Editing a minibinder against a RelE/ParE family toxin

The surface this binder covers is made of two helices and a short strand, with aromatic and aliphatic side chains in the middle and charged ones around the rim. It belongs to a type II toxin-antitoxin system RelE/ParE family toxin from Cyclobacterium. The binder, 79 residues long, meets it mainly through its third helix and the loop after its first.

Target sequence: MKLKTIWSLEAIYEFEAICEYWDKRNNSNLYSRKLFKLTQEVIKIIEKHPKLGVNSNSANIKMRLVENNYYLIYKICDEHIEILKFWDTRQNPKKRKFKKNER

Starting binder: MSENEKLIIAVEKYAAEALAGDPRDPEDADVLIEAIETLQGLLPKVDDSSPTGKRLKDAVEDSIEHLQAQHRMMQYAQN

Predicted complex (target, then binder):
């Protein structure tokens, strides 16, 4: 069974910010293209086996690592997977407030 | 349900169908472009003088922004 995947706007912006950082640092988009490809490979695994991700405290929200450095946080819906967040593991969990009352 | 509320539902459903495409499929990138153009054409026709009209304008604008963001992201799939 193959579910479709929808990226939330917030997750797209988070992914773009990471890509812009690397594009400027490397003066090249090669790593950003590799990162997107690796992210899509993880998403294909999620579409086949959506319940195998690491549970969060919220119902139906799970996460998986991408390339050791990023969390892909997703929600399992009846007919699709929603990508909620794309977070840098080294920066985001301790310094960024989790959205408590929106989104 | 008002006519504007019916349109909000239709706009959001239309956008969601376009957003569910495969980022590696060039036909799905074309679907995003077509959806963006369709909603951009709708936007000036929205009468935002009422609360439901304002909600419709917001829904169209938010959908365009989401579709545009997805289209930009899909460029990383192109070689």
């Amino acid at each position: 069974m193959k579910l479709k995947t929808i990226w939330s706007l917030e997750a797209i912006y988070e992914f773009e910010a990471i890509c812009e950082y690397w594009d400027k640092r490397n003066n090249s988009n090669l790593y950003s293209r590799k990162l997107f490809k690796l992210t899509q490979e993880v998403i294909k695994i999620i579409e086949k086996h959506p319940k195998l991700g690491v549970n969060s405290n919220s119902a139906n929200i799970k996460m998986r690592l991408v390339e050791n450095n990023y969390y892909l946080i997703y929600k399992i819906c009846d007919e699709h997977i929603e990508i909620l967040k794309f977070w840098d593991t080294r920066q985001n969990p301790k310094k960024r407030k989790f959205k408590k009352n929106e989104r | 349900m008002s006519e504007n509320e019916k349109l909000i539902i239709a706009v959001e459903k239309y956008a969601a169908e376009a957003l569910a495409g495969d980022p590696r499929d060039p036909e799905d990138a074309d679907v995003l472009i077509e959806a963006i153009e369709t909603l951009q054409g709708l936007l000036p026709k929205v009468d935002d003088s009422s609360p439901t009209g304002k909600r419709l304008k917001d829904a169209v604008e938010d959908s365009i922004e989401h579709l545009q963001a997805q289209h930009r992201m899909m460029q990383y799939a192109q070689n």

Nothing here is measured: every structure and every effect on binding is a prediction. Each step applies one or two edits to the incumbent, the best binder so far, and is judged against it. Edited positions always belong to the binder.

Q: How does Y76N/N79S alter the way the binder recognises the target?

A: Predicted recognition worsens sharply. Binder Y76 lies against target F15, C19, S32, R33 and F36 and hydrogen-bonds to D23, whereas binder N79 only grazes R33. The variant cannot be placed reliably, plausibly because small, polar asparagine leaves the tyrosine's space unfilled.

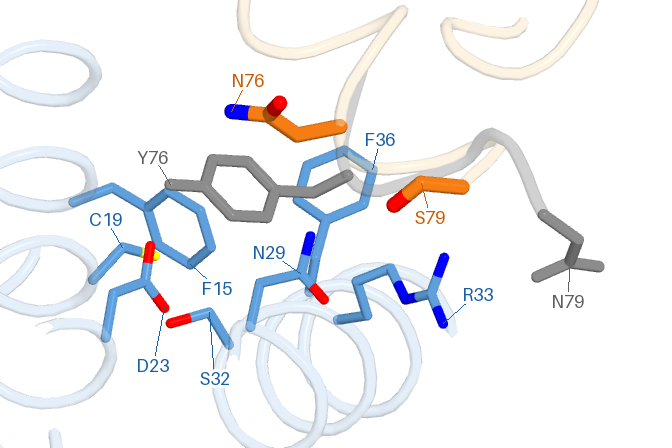
Y76N/N79S laid onto the incumbent's pose near target F15, D23 and F36, with old side chains gray, new ones orange and target residues blue. Each close-up shows one of several predicted models, with close polar atoms joined by dashes; the description keeps to bonds found in a majority of the models.

Q: Should I prioritize R72A/A77I when choosing which binders to make?

A: No, predicted binding falls steeply, and the pose becomes uncertain. Alanine cannot keep binder R72's salt bridge to target E16, and isoleucine adds bulk where binder A77 meets target F36. Either could be responsible.

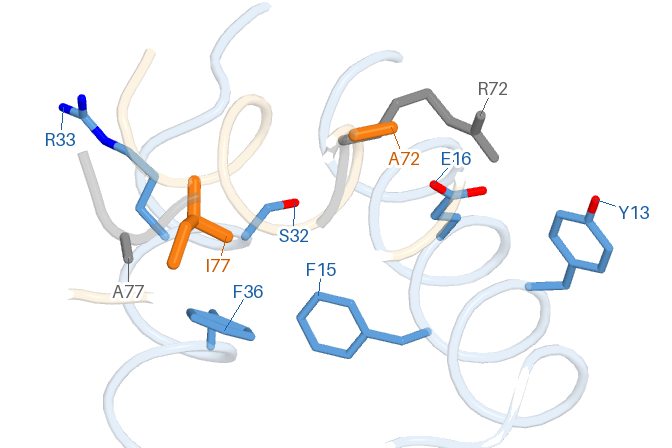
R72A/A77I overlaid on the incumbent's pose, beside target E16 and F36.

Q: Does R72L/A77K compromise binding?

A: Yes, severely in the model, which finds no dependable pose. Leucine also gives up the charge pairing with target E16, while lysine brings a long, charged chain to target F36. The two positions again change together, so their effects remain entangled.

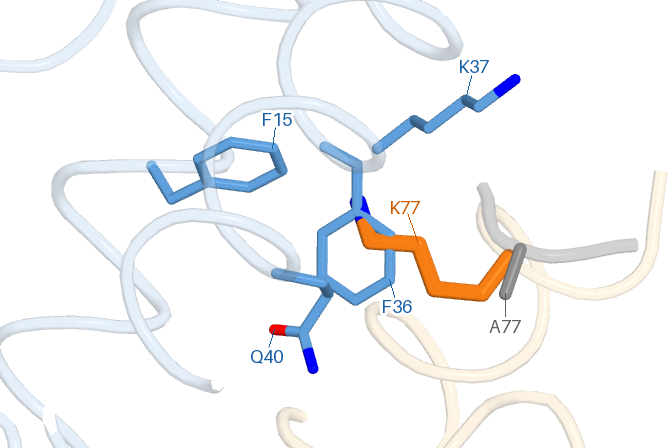
A77K overlaid on the incumbent's pose, near target F36, K37 and Q40.

Q: Is binding gained or reduced with H66Q/A69L?

A: Greatly reduced, by prediction. Binder H66 hydrogen-bonds to the backbone of target W7 and rests on S8 and L9, while binder A69 sits against target I12. No clear pose survives, perhaps because this close fit depends on side-chain shape.

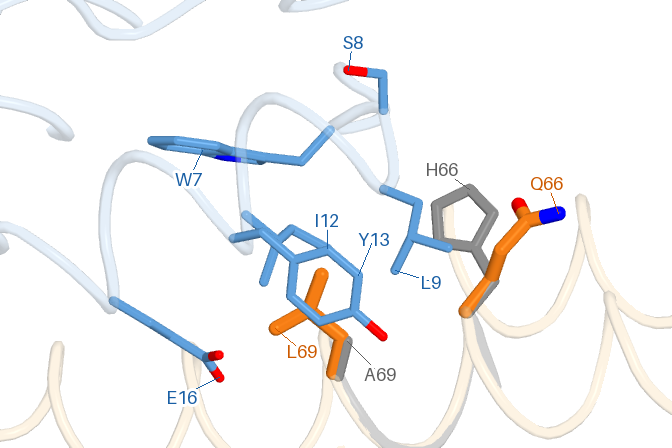
H66Q/A69L overlaid on the incumbent's pose, by target W7, L9 and I12.

Q: Good or bad for binding: Q70E/Q78H?

A: Bad, the model says. Glutamate at 70 skims target W7 and I12 just as glutamine does, but puts a charge beside these nonpolar groups. At 78, a backbone hydrogen bond to target R33 fades to a glancing contact.

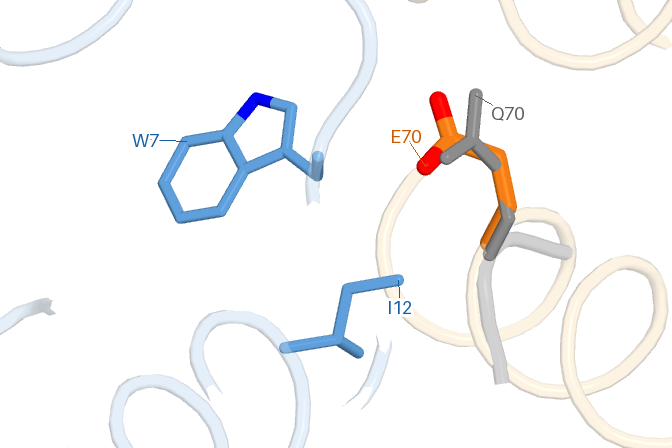
Q70E beside target W7 and I12.

Q: How does Q70M/Q78E alter recognition of the target?

A: Predicted recognition improves. Methionine settles onto target W7 and I12, which glutamine only brushes, and its flexible, nonpolar chain suits both. E78 gives up the backbone bond to target R33, so M70 looks the likelier contributor. Both edits join the incumbent.

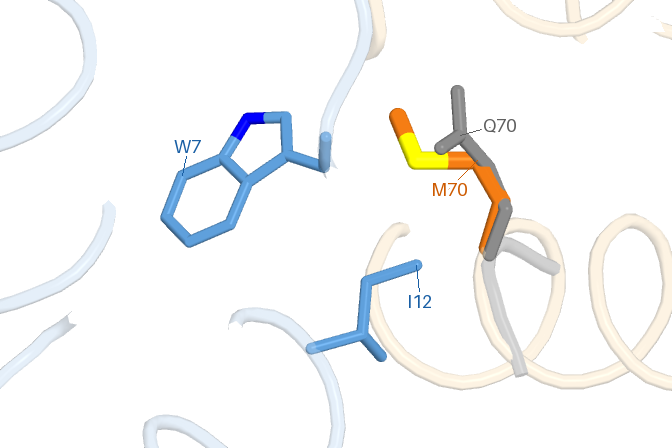
Q70M beside target W7 and I12.

Q: Should I prioritize M70F/Y76L?

A: There is no particular reason to; predicted binding is about unchanged. F70 keeps target I12 but loses W7. L76 retains target F36 and meets F15, giving up C19, S32, R33 and the D23 hydrogen bond. That bond appears dispensable here, perhaps because leucine still supplies nonpolar bulk. The incumbent stays.

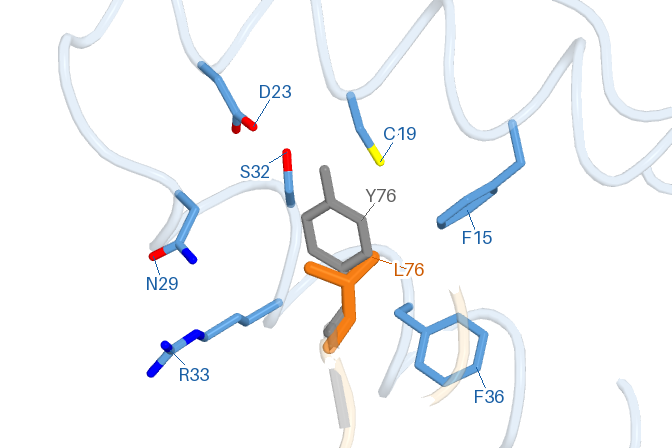
Y76L near target F15, D23 and F36.

Q: Does E78T compromise binding?

A: No, modelled binding is intact. Threonine restores the backbone hydrogen bond to target R33, which glutamate hardly reaches, yet brings no clear benefit. That bond seems to matter little, and E78 stays.

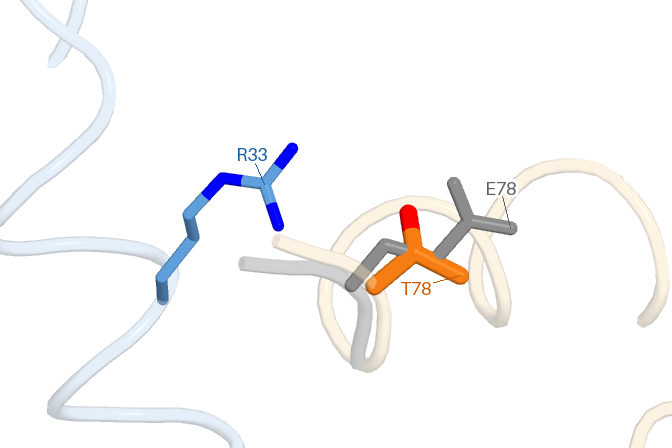
E78T beside target R33.

Q: Is binding gained or reduced with D58E/M73R?

A: Predicted binding is much reduced, with no trustworthy pose. Binder D58 has no lasting contact, but M73 nestles among target W7, I12, F15 and F36. Burying arginine's charge in that hydrophobic cluster is the probable cause.

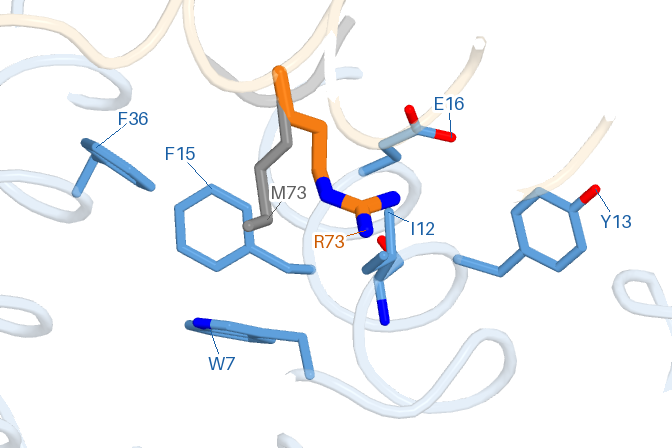
M73R overlaid on the incumbent's pose, among target W7, I12, F15 and F36.

Q: Good or bad for binding: H66L?

A: Very bad in the prediction, and the binder loses its defined placement. Histidine hydrogen-bonds to the backbone of target W7 and L9, which leucine's side chain cannot do. Since glutamine also fares poorly, albeit alongside A69L, the ring's geometry may matter as well as its polarity.

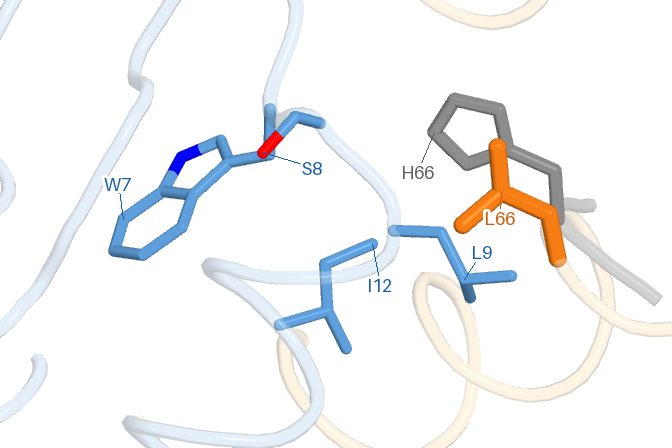
H66L overlaid on the incumbent's pose, by target W7, S8 and L9.

Q: How does D62H/M73H alter recognition?

A: Computed recognition worsens drastically, leaving the pose unresolved. Binder D62 makes no regular contact, so suspicion falls on position 73, where a stiff, polar ring replaces methionine between target W7, I12, F15 and F36.

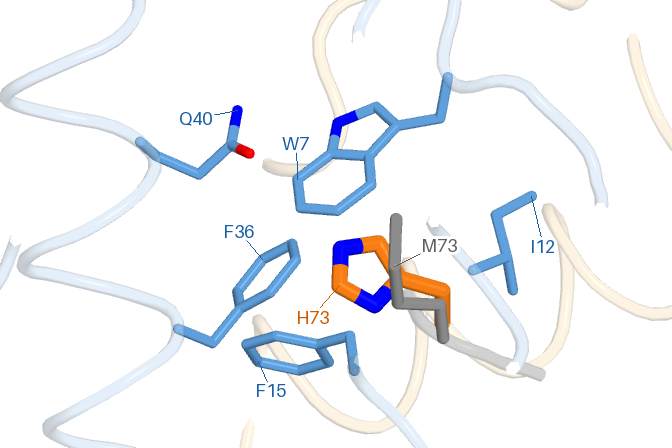
M73H overlaid on the incumbent's pose, among target W7, I12, F15 and F36.

Q: Should I prioritize M70A?

A: No, expected binding falls. Alanine loses target W7 and scarcely reaches I12. This lone edit shows that methionine contributes, presumably by covering both nonpolar side chains.

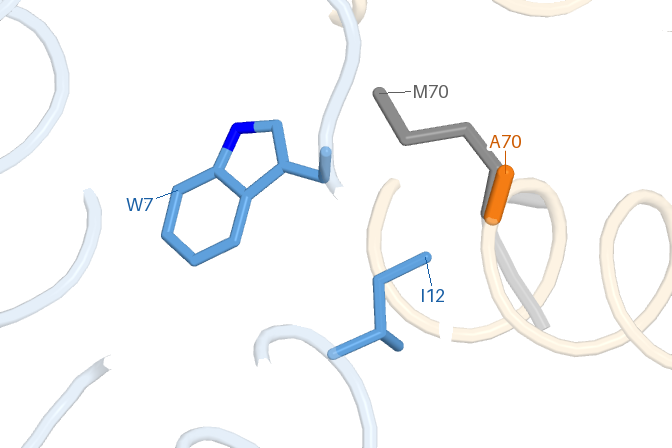
M70A beside target W7 and I12.

Q: Does A16F/M70Q compromise binding?

A: No, predicted binding holds about level. Glutamine loosens the contact with target W7 and I12. Meanwhile, on the binder's first helix, phenylalanine leans on target I6 and H80, where alanine only grazes I6. The gain may offset the loss, and neither edit is kept.

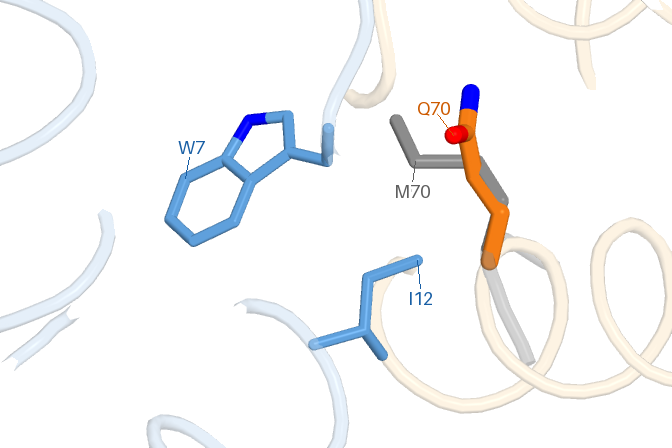
M70Q beside target W7 and I12.

Q: Is binding gained or reduced with R24L?

A: Gained, according to the model. The loop arginine makes little contact with target Q40 and, in the starting design, sits near the like charge of target K44. Leucine removes that charge and lies against target F36 and Q40, probably extending the hydrophobic interface. Binder R72 also nestles against target E16. R24L joins the incumbent.

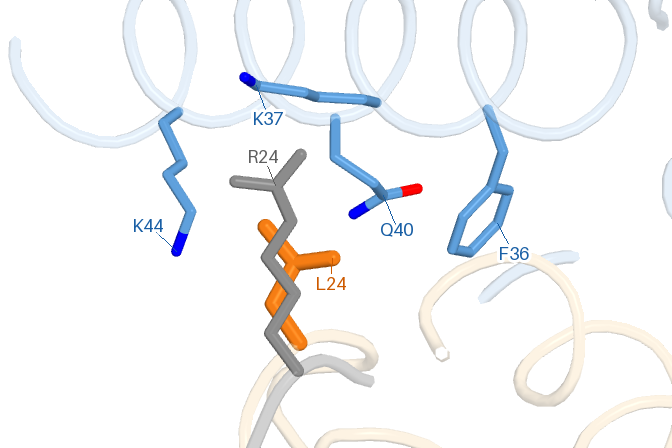
R24L near target F36, Q40 and K44.

Q: Good or bad for binding: M73F?

A: Very bad, as computed. Phenylalanine meets the same target W7, I12, F15 and F36, but binder Y76 loses its hold on target D23 and R33, and E78 its backbone bond to R33. The rigid ring may push the helix end out of place, so being hydrophobic seems insufficient here.

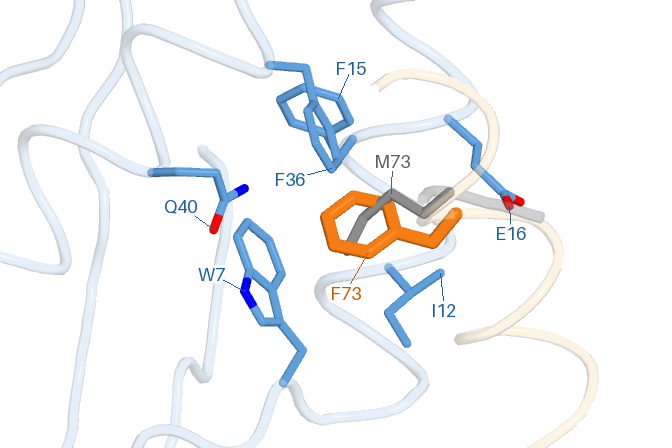
M73F among target W7, I12, F15 and F36.

Q: How does P23L/Y76W alter recognition?

A: Predicted recognition is essentially unchanged. Leucine covers target F36 and Q40 as proline does. Tryptophan keeps tyrosine's contacts, including the bond to target D23, and adds target E16 and E20. However, binder M70 slips off target W7 and I12, and R72 fits less snugly against target E16, which may cancel any benefit. The incumbent stays.

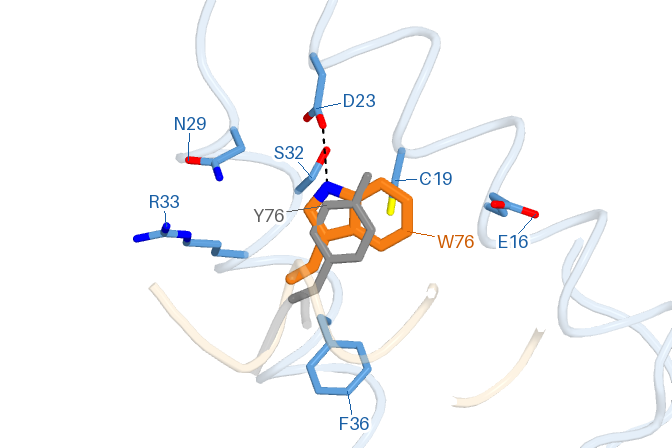
Y76W near target E16, D23 and F36.

Q: Should I prioritize M70Q/M74L?

A: No, modelled binding falls. Glutamine again makes only light contact with target W7 and I12, and leucine drops binder M74's faint touch on target F36. No new contact compensates, which fits the value of methionine at 70.

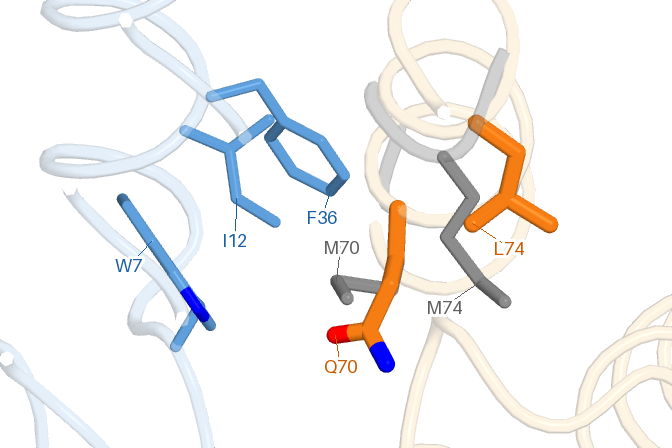
M70Q/M74L near target W7, I12 and F36.

Q: Does A15V/D28Q compromise binding?

A: It doesn't; it strengthens predicted binding. Neither position, on the binder's first and second helices, touches the target consistently before or after, so the contacts offer no explanation. Both edits join the incumbent.

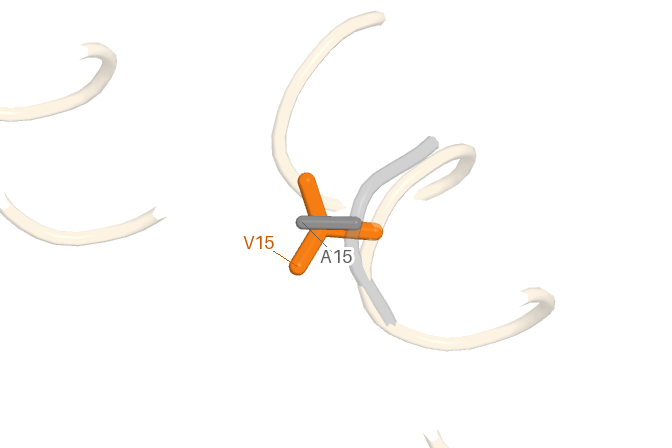
A15V, with no target residue close enough to draw.

Q: Is binding gained or reduced with D22T/A69L?

A: Heavily reduced, in the prediction. Threonine forfeits binder D22's salt bridge to target K44 and merely brushes Q40. Leucine spreads from target I12 onto L9 and Y13, and binder M73 gains a backbone hydrogen bond to target E16, but H66 loses its bond to the target L9 backbone. Leucine may be wedging the helix aside, though the lost salt bridge could matter as much.

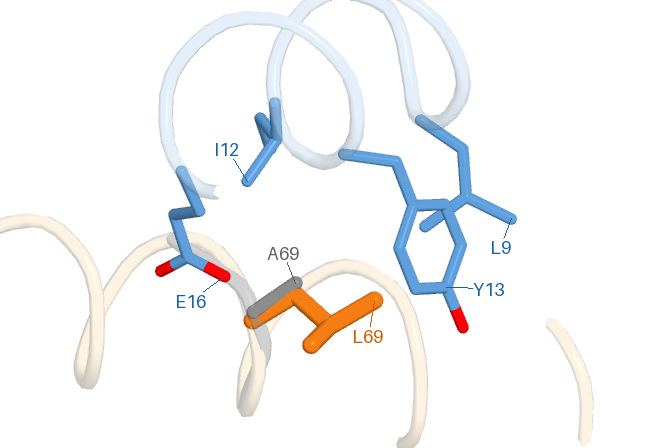
A69L near target L9, I12 and Y13.

The best design overall carries A15V/R24L/D28Q/Q70M/Q78E. It is predicted to bind far better than the starting binder, with a confidently modelled interface.

Final binder: MSENEKLIIAVEKYVAEALAGDPLDPEQADVLIEAIETLQGLLPKVDDSSPTGKRLKDAVEDSIEHLQAMHRMMQYAEN

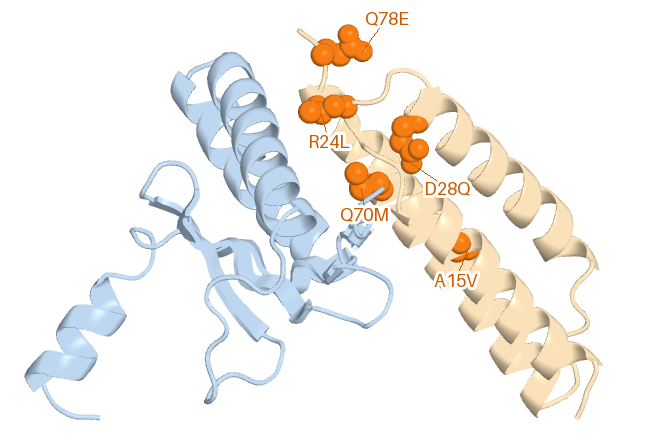
The final complex, with the target pale blue, the binder pale orange and side chains that differ from the start as orange spheres.

The predictions favor a binder that covers the target's W7, I12, F15 and F36 with well-fitted nonpolar side chains. That means flexible methionine at binder position 73, another at 70, and leucine at 24 beside target F36 and Q40. Position 76 appears to need bulk, with tyrosine, tryptophan and leucine all tolerated in the combinations tried.

Around that core, the predictions favor histidine at binder position 66, bonded to the target's W7 and L9 backbone. They also support keeping binder R72 opposite target E16, D22 opposite target K44, and small alanines at 69 and 77, although these four only change in paired edits. Binder E65, hydrogen-bonded to target Y13, and L19 and A20, against target I6, complete the interface but go untested.

They argue against charge or rings at binder position 73, leucine at 66, short or polar side chains at 70 and 76, and arginine at 24. More contact is not automatically better: a larger side chain can touch more of this target while its neighbours lose their grip.